User: The target is a translation elongation factor EFTu-like domain-containing protein, possibly just one domain of it: MVEEKEDKKDQPKTEPKADKQPEGKAIGKISHYFGKLGVGIVELTGGLKVGDKIAILGATTDIEQTVESLELDHKSVEEAKSGDAIGLKVKDKTREGDTVYKL

The starting binder is a nanobody: QWQLVESGGGLVQAGGSLRLSCTASGFDVRKGLIGWYRQTAGNEREWVAFIYGNVLIEYADSVKGRFTISRDNAKNTVYLQMNSLKPEDTAVYYCAAEKSGDDDDDHWGQGTPVTVSS

A model of the two together, with the target as the first chain:
């Protein structure tokens, strides 16, 4: 009779699976990940700005980071909107289909 | 059927310029990550510059300000303009493309040697 359900994201212990429920709003999905660059391409369904805090969650992914830069149209931008595909530097590996949350 | 053909390498004096070309067939250069790597004797390949779609261009710190990557979509060709060349830029330069980062599905050209003499 062991309950492993956790519904608090601010616990310091490691999440065992991708069943974590973040407080943020889903604002995009990883469509491509380029491991040699450390860059995820994000198809946005919500707004995102440099300086925002985000989480990237998936079956093998549990990342929290600040947005350091956004790339669109081959240049750095300060913000991007729903419908944009943007380049995002990520601090660890992501996979196609991982969800990006704005915290 | 996917092919990358490089050209433009050669011998050049320090301070000079070269333009490398990479023409793709069987693959649309607008849709993948395409870029340049280089390899010196006894070392691993290092990335130099990339272009991905209408989203991303990146340069290695060692070439920023001297090298420019560009793309001619009508010719399905990616270029590397190399200016202010230094002897440490001497390497075999490879064009490479990948469709997805997760599977390390790199496609490489044959390499074009660049020698920068002092």

Where do they meet?

Reply: The target's site spans strand residues His32, Phe34, Val39, Ile41, Glu71, Ala85, Ile86, Gly87 and Lys89, helical Lys36 and Leu37, and a loop from Leu72 to Lys75. The nanobody lays CDR2 against the strands and loop, with further contacts from CDR1, CDR3 and the framework. Numbering is sequential along each chain, not by an antibody scheme. All structures and binding outcomes here are predicted rather than measured.

User: What is the expected binding outcome of Y52F in the nanobody?

Reply: Probably much improved binding. In CDR2, Tyr52 rests against the target's His32, Phe34 and Ile41 and hydrogen-bonds to that histidine. Phenylalanine gives up the bond but keeps the packing, suggesting that this largely nonpolar patch prefers a ring without a hydroxyl. Elsewhere, binder Tyr37 trades packing for a hydrogen bond with target Lys36, and the backbone of binder Ile57 bonds to target Glu71. This mutant becomes the best design so far.

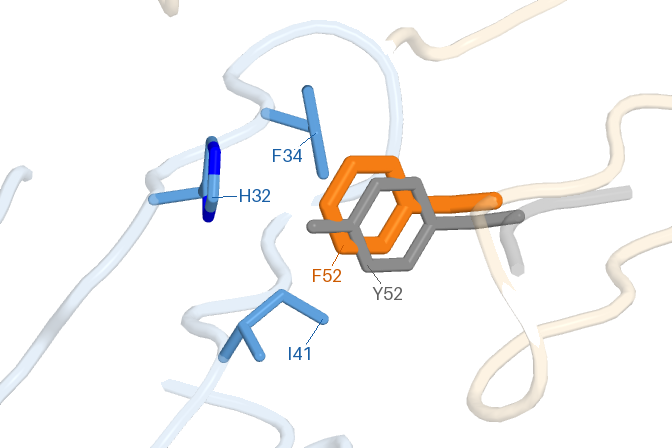
Y52F beside target His32, Phe34 and Ile41, with the old side chain gray, the new one orange and target residues blue. The close-ups each come from a single predicted structure, whose polar contacts are dashed; the text follows the consensus of the predictions, so the two can differ.

User: Does binding survive F52Y/G53Q/V55N intact?

Reply: No, it is predicted to weaken sharply, and no reliable bound arrangement emerges. These CDR2 edits restore the hydroxyl, enlarge a glycine whose backbone bonds to target His74, and put an amide where valine meets target Ala85 and Ile86. Added polarity may be the trouble, but the edits' effects can't be separated.

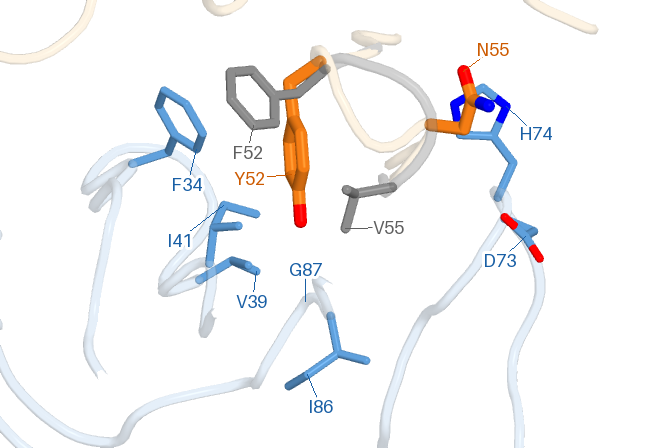
V55N and F52Y, laid onto the earlier design's pose, near target Phe34, Ile41, His74 and Ile86.

User: Assume L33F/V55L/S100K is introduced. Is binding predicted to drop?

Reply: Yes, steeply, and the binder's placement becomes uncertain. Leu33 in CDR1 normally nestles against target Phe34, Lys36 and Leu37, while Ser100 in CDR3 has no steady partner. Larger side chains at binder positions 33 and 55 could crowd the interface, though the new lysine may also contribute.

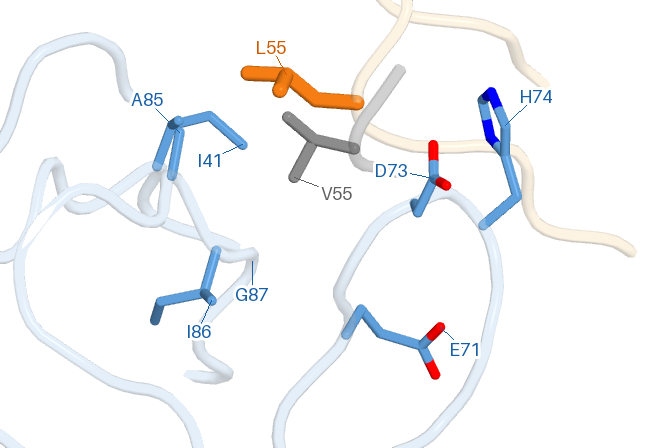
V55L near target Ile41, His74, Ala85 and Ile86.

User: If we make S100A, do we lose affinity?

Reply: Yes, predicted affinity falls a long way. The serine has no lasting target contact, and alanine only grazes target His32. Binder Leu33 and Phe50 lose their packing against target Lys36, and binder Ile57 loses its backbone bond to target Glu71. Serine may support the shape of CDR3, since its own contacts don't explain the loss.

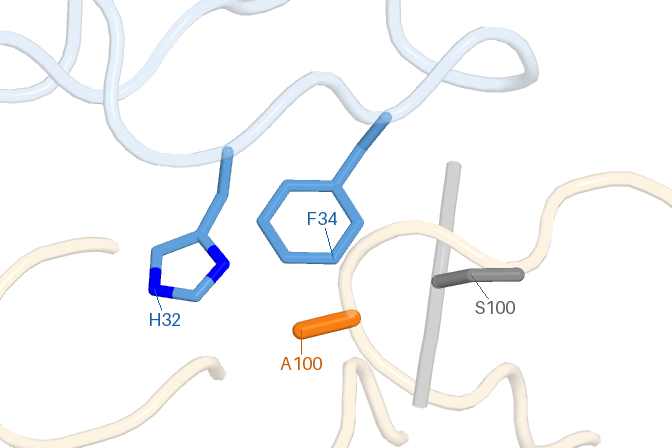
S100A beside target His32 and Phe34.

User: What verdict would you give I57K for binding the target?

Reply: Unfavourable; modelled binding goes down. At this CDR2 position, lysine keeps isoleucine's backbone bond to target Glu71 and its contact with target His74. Binder Ser100 now touches target His32, while binder Leu33 leaves target Lys36. A long, charged chain may suit the spot less well, but the contacts offer no clear cause.

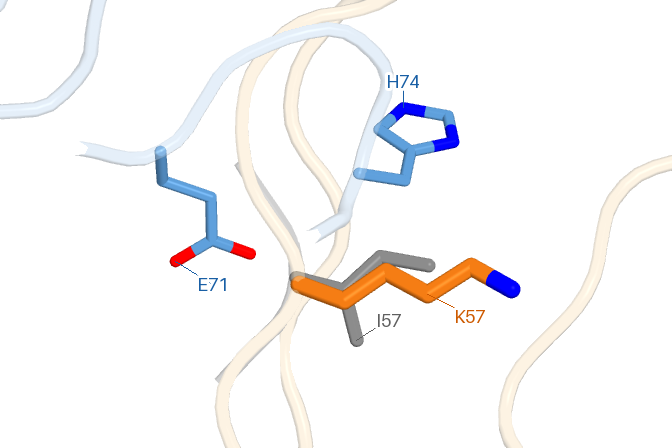
I57K beside target Glu71 and His74.

User: Tell me whether I51N affects how the nanobody binds.

Reply: It seems to: predicted binding weakens greatly, with no dependable docking. Ile51 in CDR2 lies against target His74. A small, polar asparagine probably supports that ring poorly, and it might also unsettle the nanobody's own packing.

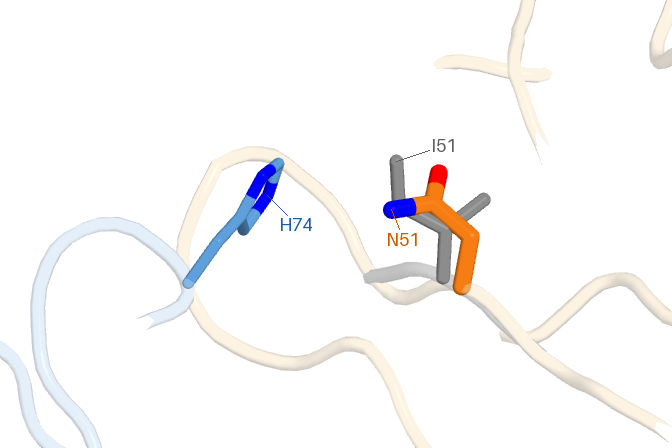
I51N beside target His74.

User: What is the expected outcome of F52S?

Reply: Probably greatly diminished binding, and the complex can't be modelled with confidence. Binder Phe52 covers target His32, Phe34 and Ile41. Serine is likely too small and polar to stand in for a ring across that surface.

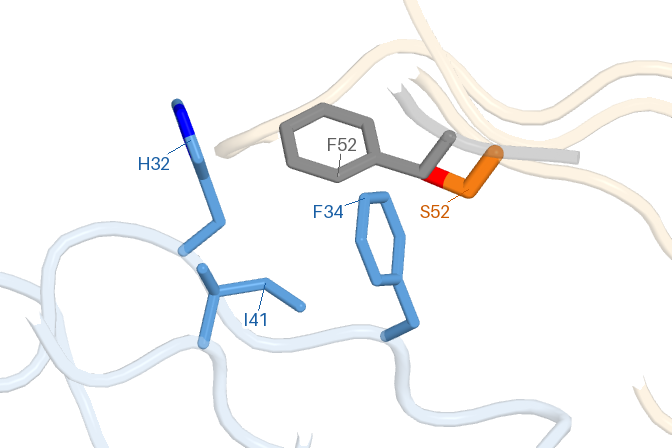
F52S beside target His32, Phe34 and Ile41.

User: Does binding survive V55I/S100A intact?

Reply: No, it is expected to weaken severely. Binder Ile55 keeps valine's contacts and adds target Ile41, while binder Ala100 leans on target His32. However, the same contacts with target Lys36 and Glu71 vanish as with S100A alone, so the alanine may be enough to account for the drop.

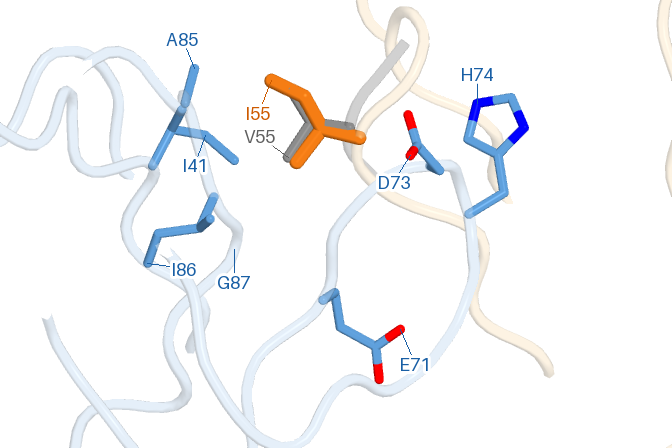
V55I near target Ile41, His74, Ala85 and Ile86.

User: Suppose G53M/E58R is introduced. Is binding predicted to drop?

Reply: Yes, by a wide margin. In CDR2, Met53 retains the backbone bond to target His74, and Arg58 turns a like-charge pairing with target Glu71 into a salt bridge. Yet binder Leu33 and Phe50 part from target Lys36, and framework Trp47 from target Leu37. Losing that packing on the helix may outweigh the better charge match.

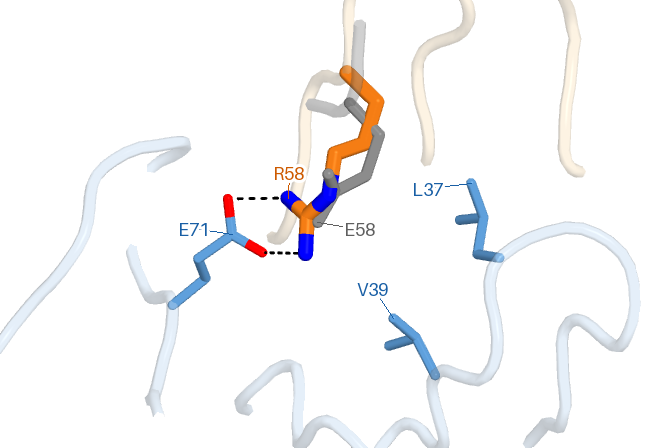
E58R near target Leu37, Val39 and Glu71.

User: If we make L56A, do we lose affinity?

Reply: Yes, computed affinity falls heavily, and the binder finds no convincing position. Leu56 in CDR2 sits against target Val39 and Glu71. Trimming it to a methyl group probably leaves a hollow in the interface.

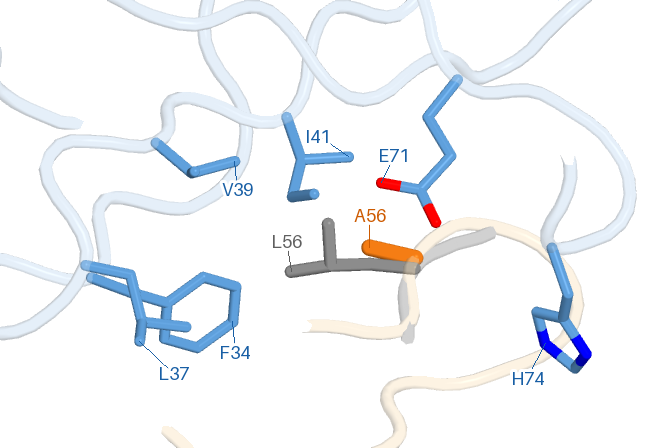
L56A near target Phe34, Val39, Ile41 and Glu71.

User: What verdict would you give F52Y/G101N?

Reply: Strongly unfavourable; predicted binding goes down and the binding mode is unresolved. The hydroxyl returns to the ring facing target His32, Phe34 and Ile41, which could explain much of the loss. Gly101 in CDR3 only brushes target Tyr33; replacing it might restrict the loop, but that effect isn't isolated.

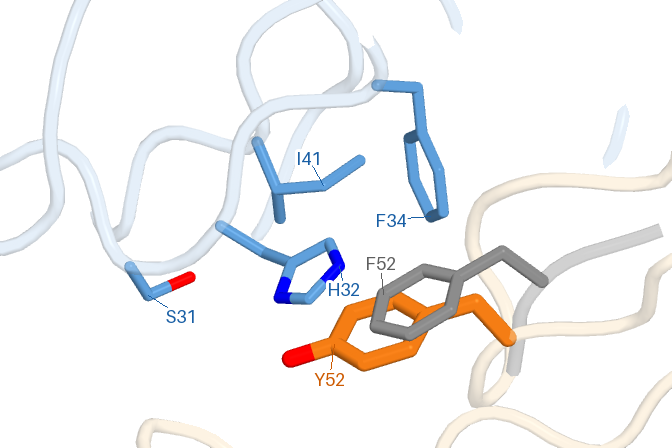
F52Y near target Ser31, His32, Phe34 and Ile41.

User: Tell me whether E58R alone affects binding.

Reply: It seems to: modelled binding is far weaker. Arginine still touches target Leu37 and again forms a salt bridge with target Glu71, but binder Trp47 loses target Leu37 and the backbone of binder Ile57 loses target Glu71. Accommodating the bulky arginine appears to cost its neighbours more than the bridge returns.

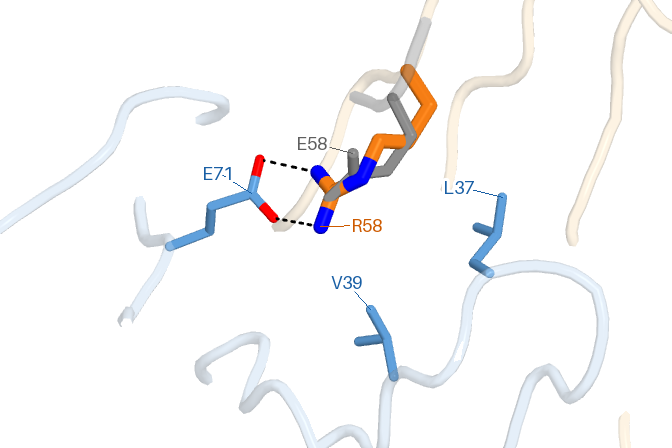
E58R beside target Leu37, Val39 and Glu71.

User: What binding outcome is expected for N54Q/E98Y?

Reply: Probably diminished binding. Gln54 in CDR2 preserves the backbone pairing with target Asp73. In CDR3, Tyr98 replaces glutamate's salt bridge to target Lys36 with simple packing. That lysine also loses its contacts with binder Leu33 and Tyr37, and binder Trp47 leaves target Leu37. Binder Glu58 gains a salt bridge to target Lys89, and binder Ser100 engages target His32 and Tyr33, apparently without making up the difference. The looser hold on the helix is a plausible cause, though neither edit is tested alone.

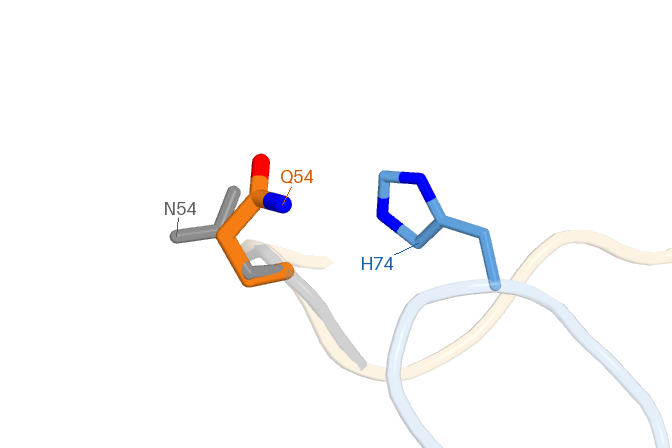
N54Q beside target His74.

User: Does binding come through V55Q intact?

Reply: No, it is predicted to weaken drastically, leaving no trustworthy complex. Binder Val55 hydrogen-bonds through its backbone to target His74 while its side chain meets target Ala85 and Ile86. Glutamine is longer and polar, and likely disturbs both the packing and the backbone alignment.

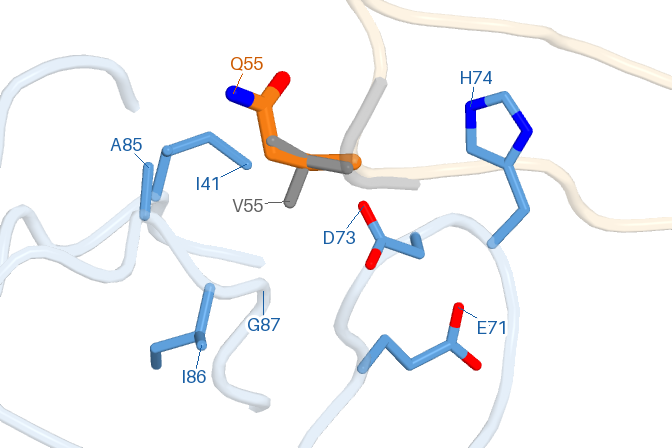
V55Q near target His74, Ala85 and Ile86.

User: Assume L33D is introduced. Is binding predicted to drop?

Reply: Yes, dramatically, and where the binder sits becomes unclear. Binder Leu33 contacts target Phe34, Lys36 and Leu37. Aspartate might look like a partner for the lysine, but it would probably bury a charge between greasy side chains.

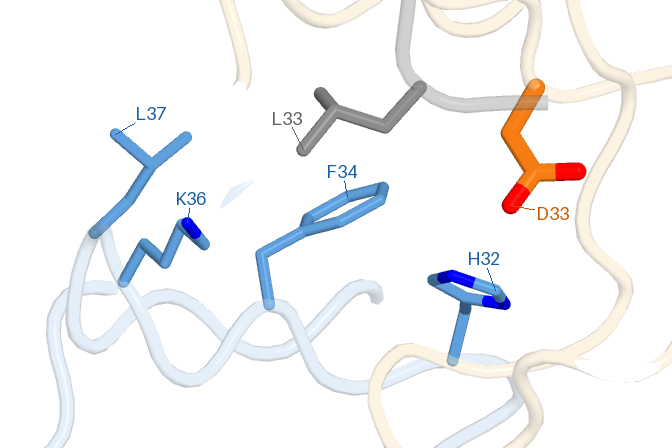
L33D near target Phe34, Lys36 and Leu37.

User: If we make F52L/L56Y, do we lose affinity?

Reply: Yes, expected affinity plunges, with no well-defined bound structure. The edits exchange aromatic and aliphatic character between the binder residue covering target His32, Phe34 and Ile41 and the one against target Val39 and Glu71. Shape probably matters as well as hydrophobicity, though either edit could be responsible.

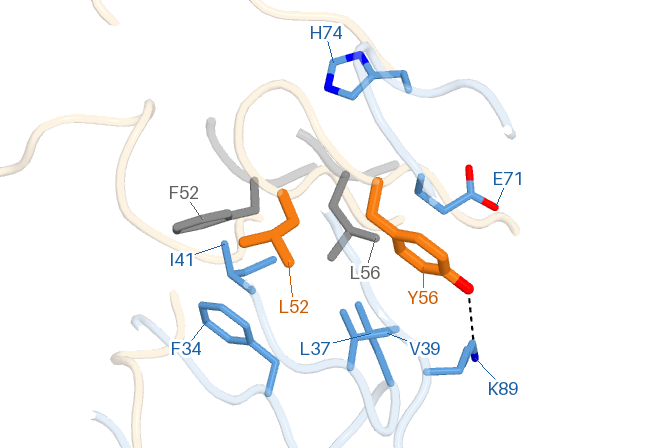
L56Y and F52L near target Phe34, Val39, Ile41 and Glu71.

User: What verdict would you give V55I/I57A/K99E?

Reply: Favourable; predicted binding goes up. Binder Ile55 reaches target Ile41 as well as Ala85 and Ile86, and keeps its backbone pairing with target His74, though the bond to that histidine's side chain goes. Binder Ala57 retains isoleucine's contacts with target Glu71 and His74. In CDR3, Glu99 skims target His32, where lysine has no steady contact. Fuller nonpolar packing may help, but no single edit can take the credit. All three join Y52F in the best design so far.

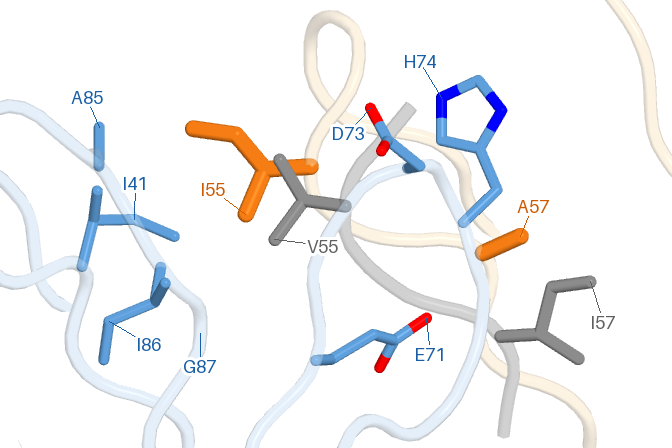
V55I and I57A near target Ile41, Glu71, His74, Ala85 and Ile86.

User: Tell me whether L33F/I55Y/L56K affects that design's binding.

Reply: It seems to: computed binding is much weaker, and no credible docking remains. Bulky rings replace binder Leu33 and Ile55, while a charge replaces binder Leu56, which by now contacts target Phe34, Val39, Ile41 and Glu71. Crowding and charge burial are both plausible causes.

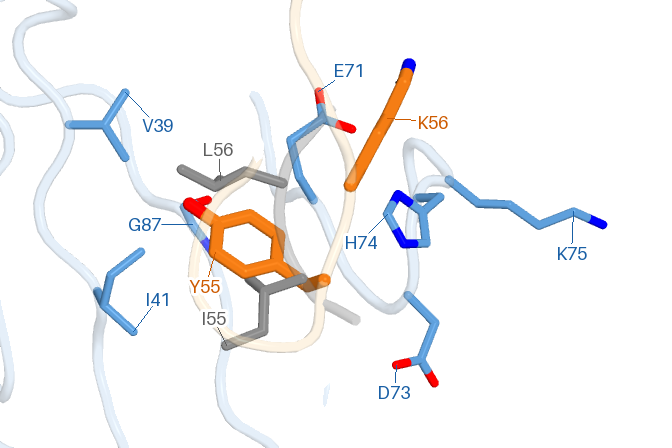
I55Y and L56K near target Val39, Ile41, Glu71 and His74.

User: What is the expected binding outcome of G53R/D106V?

Reply: Probably improved binding. Binder Arg53 keeps glycine's backbone bond to target His74. In CDR3, Val106 gives up aspartate's salt bridge to target Lys36 and finds no regular partner, while that lysine now rests against binder Trp47 instead of Leu33. These contacts don't readily explain the gain or show which edit supplies it. Both are carried forward.

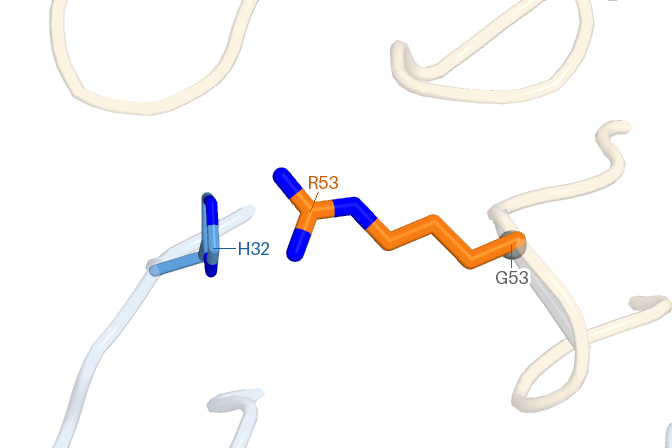
G53R beside target His32.

User: Which design comes out best overall?

Reply: The one carrying Y52F/G53R/V55I/I57A/K99E/D106V, which has a confidently modelled interface and is predicted to bind far better than the start.

Its sequence is: QWQLVESGGGLVQAGGSLRLSCTASGFDVRKGLIGWYRQTAGNEREWVAFIFRNILAEYADSVKGRFTISRDNAKNTVYLQMNSLKPEDTAVYYCAAEESGDDDDVHWGQGTPVTVSS

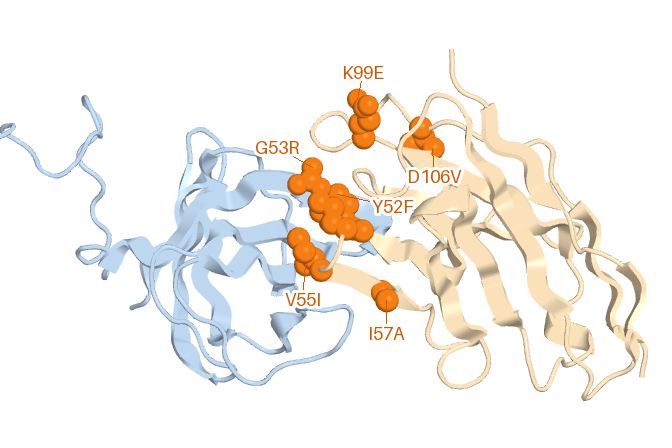
The whole final complex, with the target pale blue, the binder pale orange and side chains that differ from the start as orange spheres.

User: What does this target want from a binder?

Reply: The predictions favour a CDR2 that combines backbone hydrogen bonds to target Glu71, Asp73 and His74 with closely fitted nonpolar side chains. On the binder, that means phenylalanine at 52 over target His32, Phe34 and Ile41, isoleucine at 51 against target His74, isoleucine or valine at 55 beside target Ala85 and Ile86, and leucine at 56 over target Val39. Binder positions 53 and 57 accept arginine and alanine respectively, at least alongside their companion edits.

Around the target's Lys36 and Leu37, the favoured design keeps binder Leu33, Tyr37, Trp47 and Phe50 for packing. Binder Glu98 pairs with target Lys36, and binder Glu58 with target Lys89.

The predictions argue against polar replacements at binder positions 33, 51, 52 and 55, shortening Leu56, lysine at 57 and alanine at 100. Combinations that put aromatic rings at 33, 55 or 56 also fare poorly. So does arginine at 58 despite its salt bridge, which suggests weighing each new contact against those it displaces.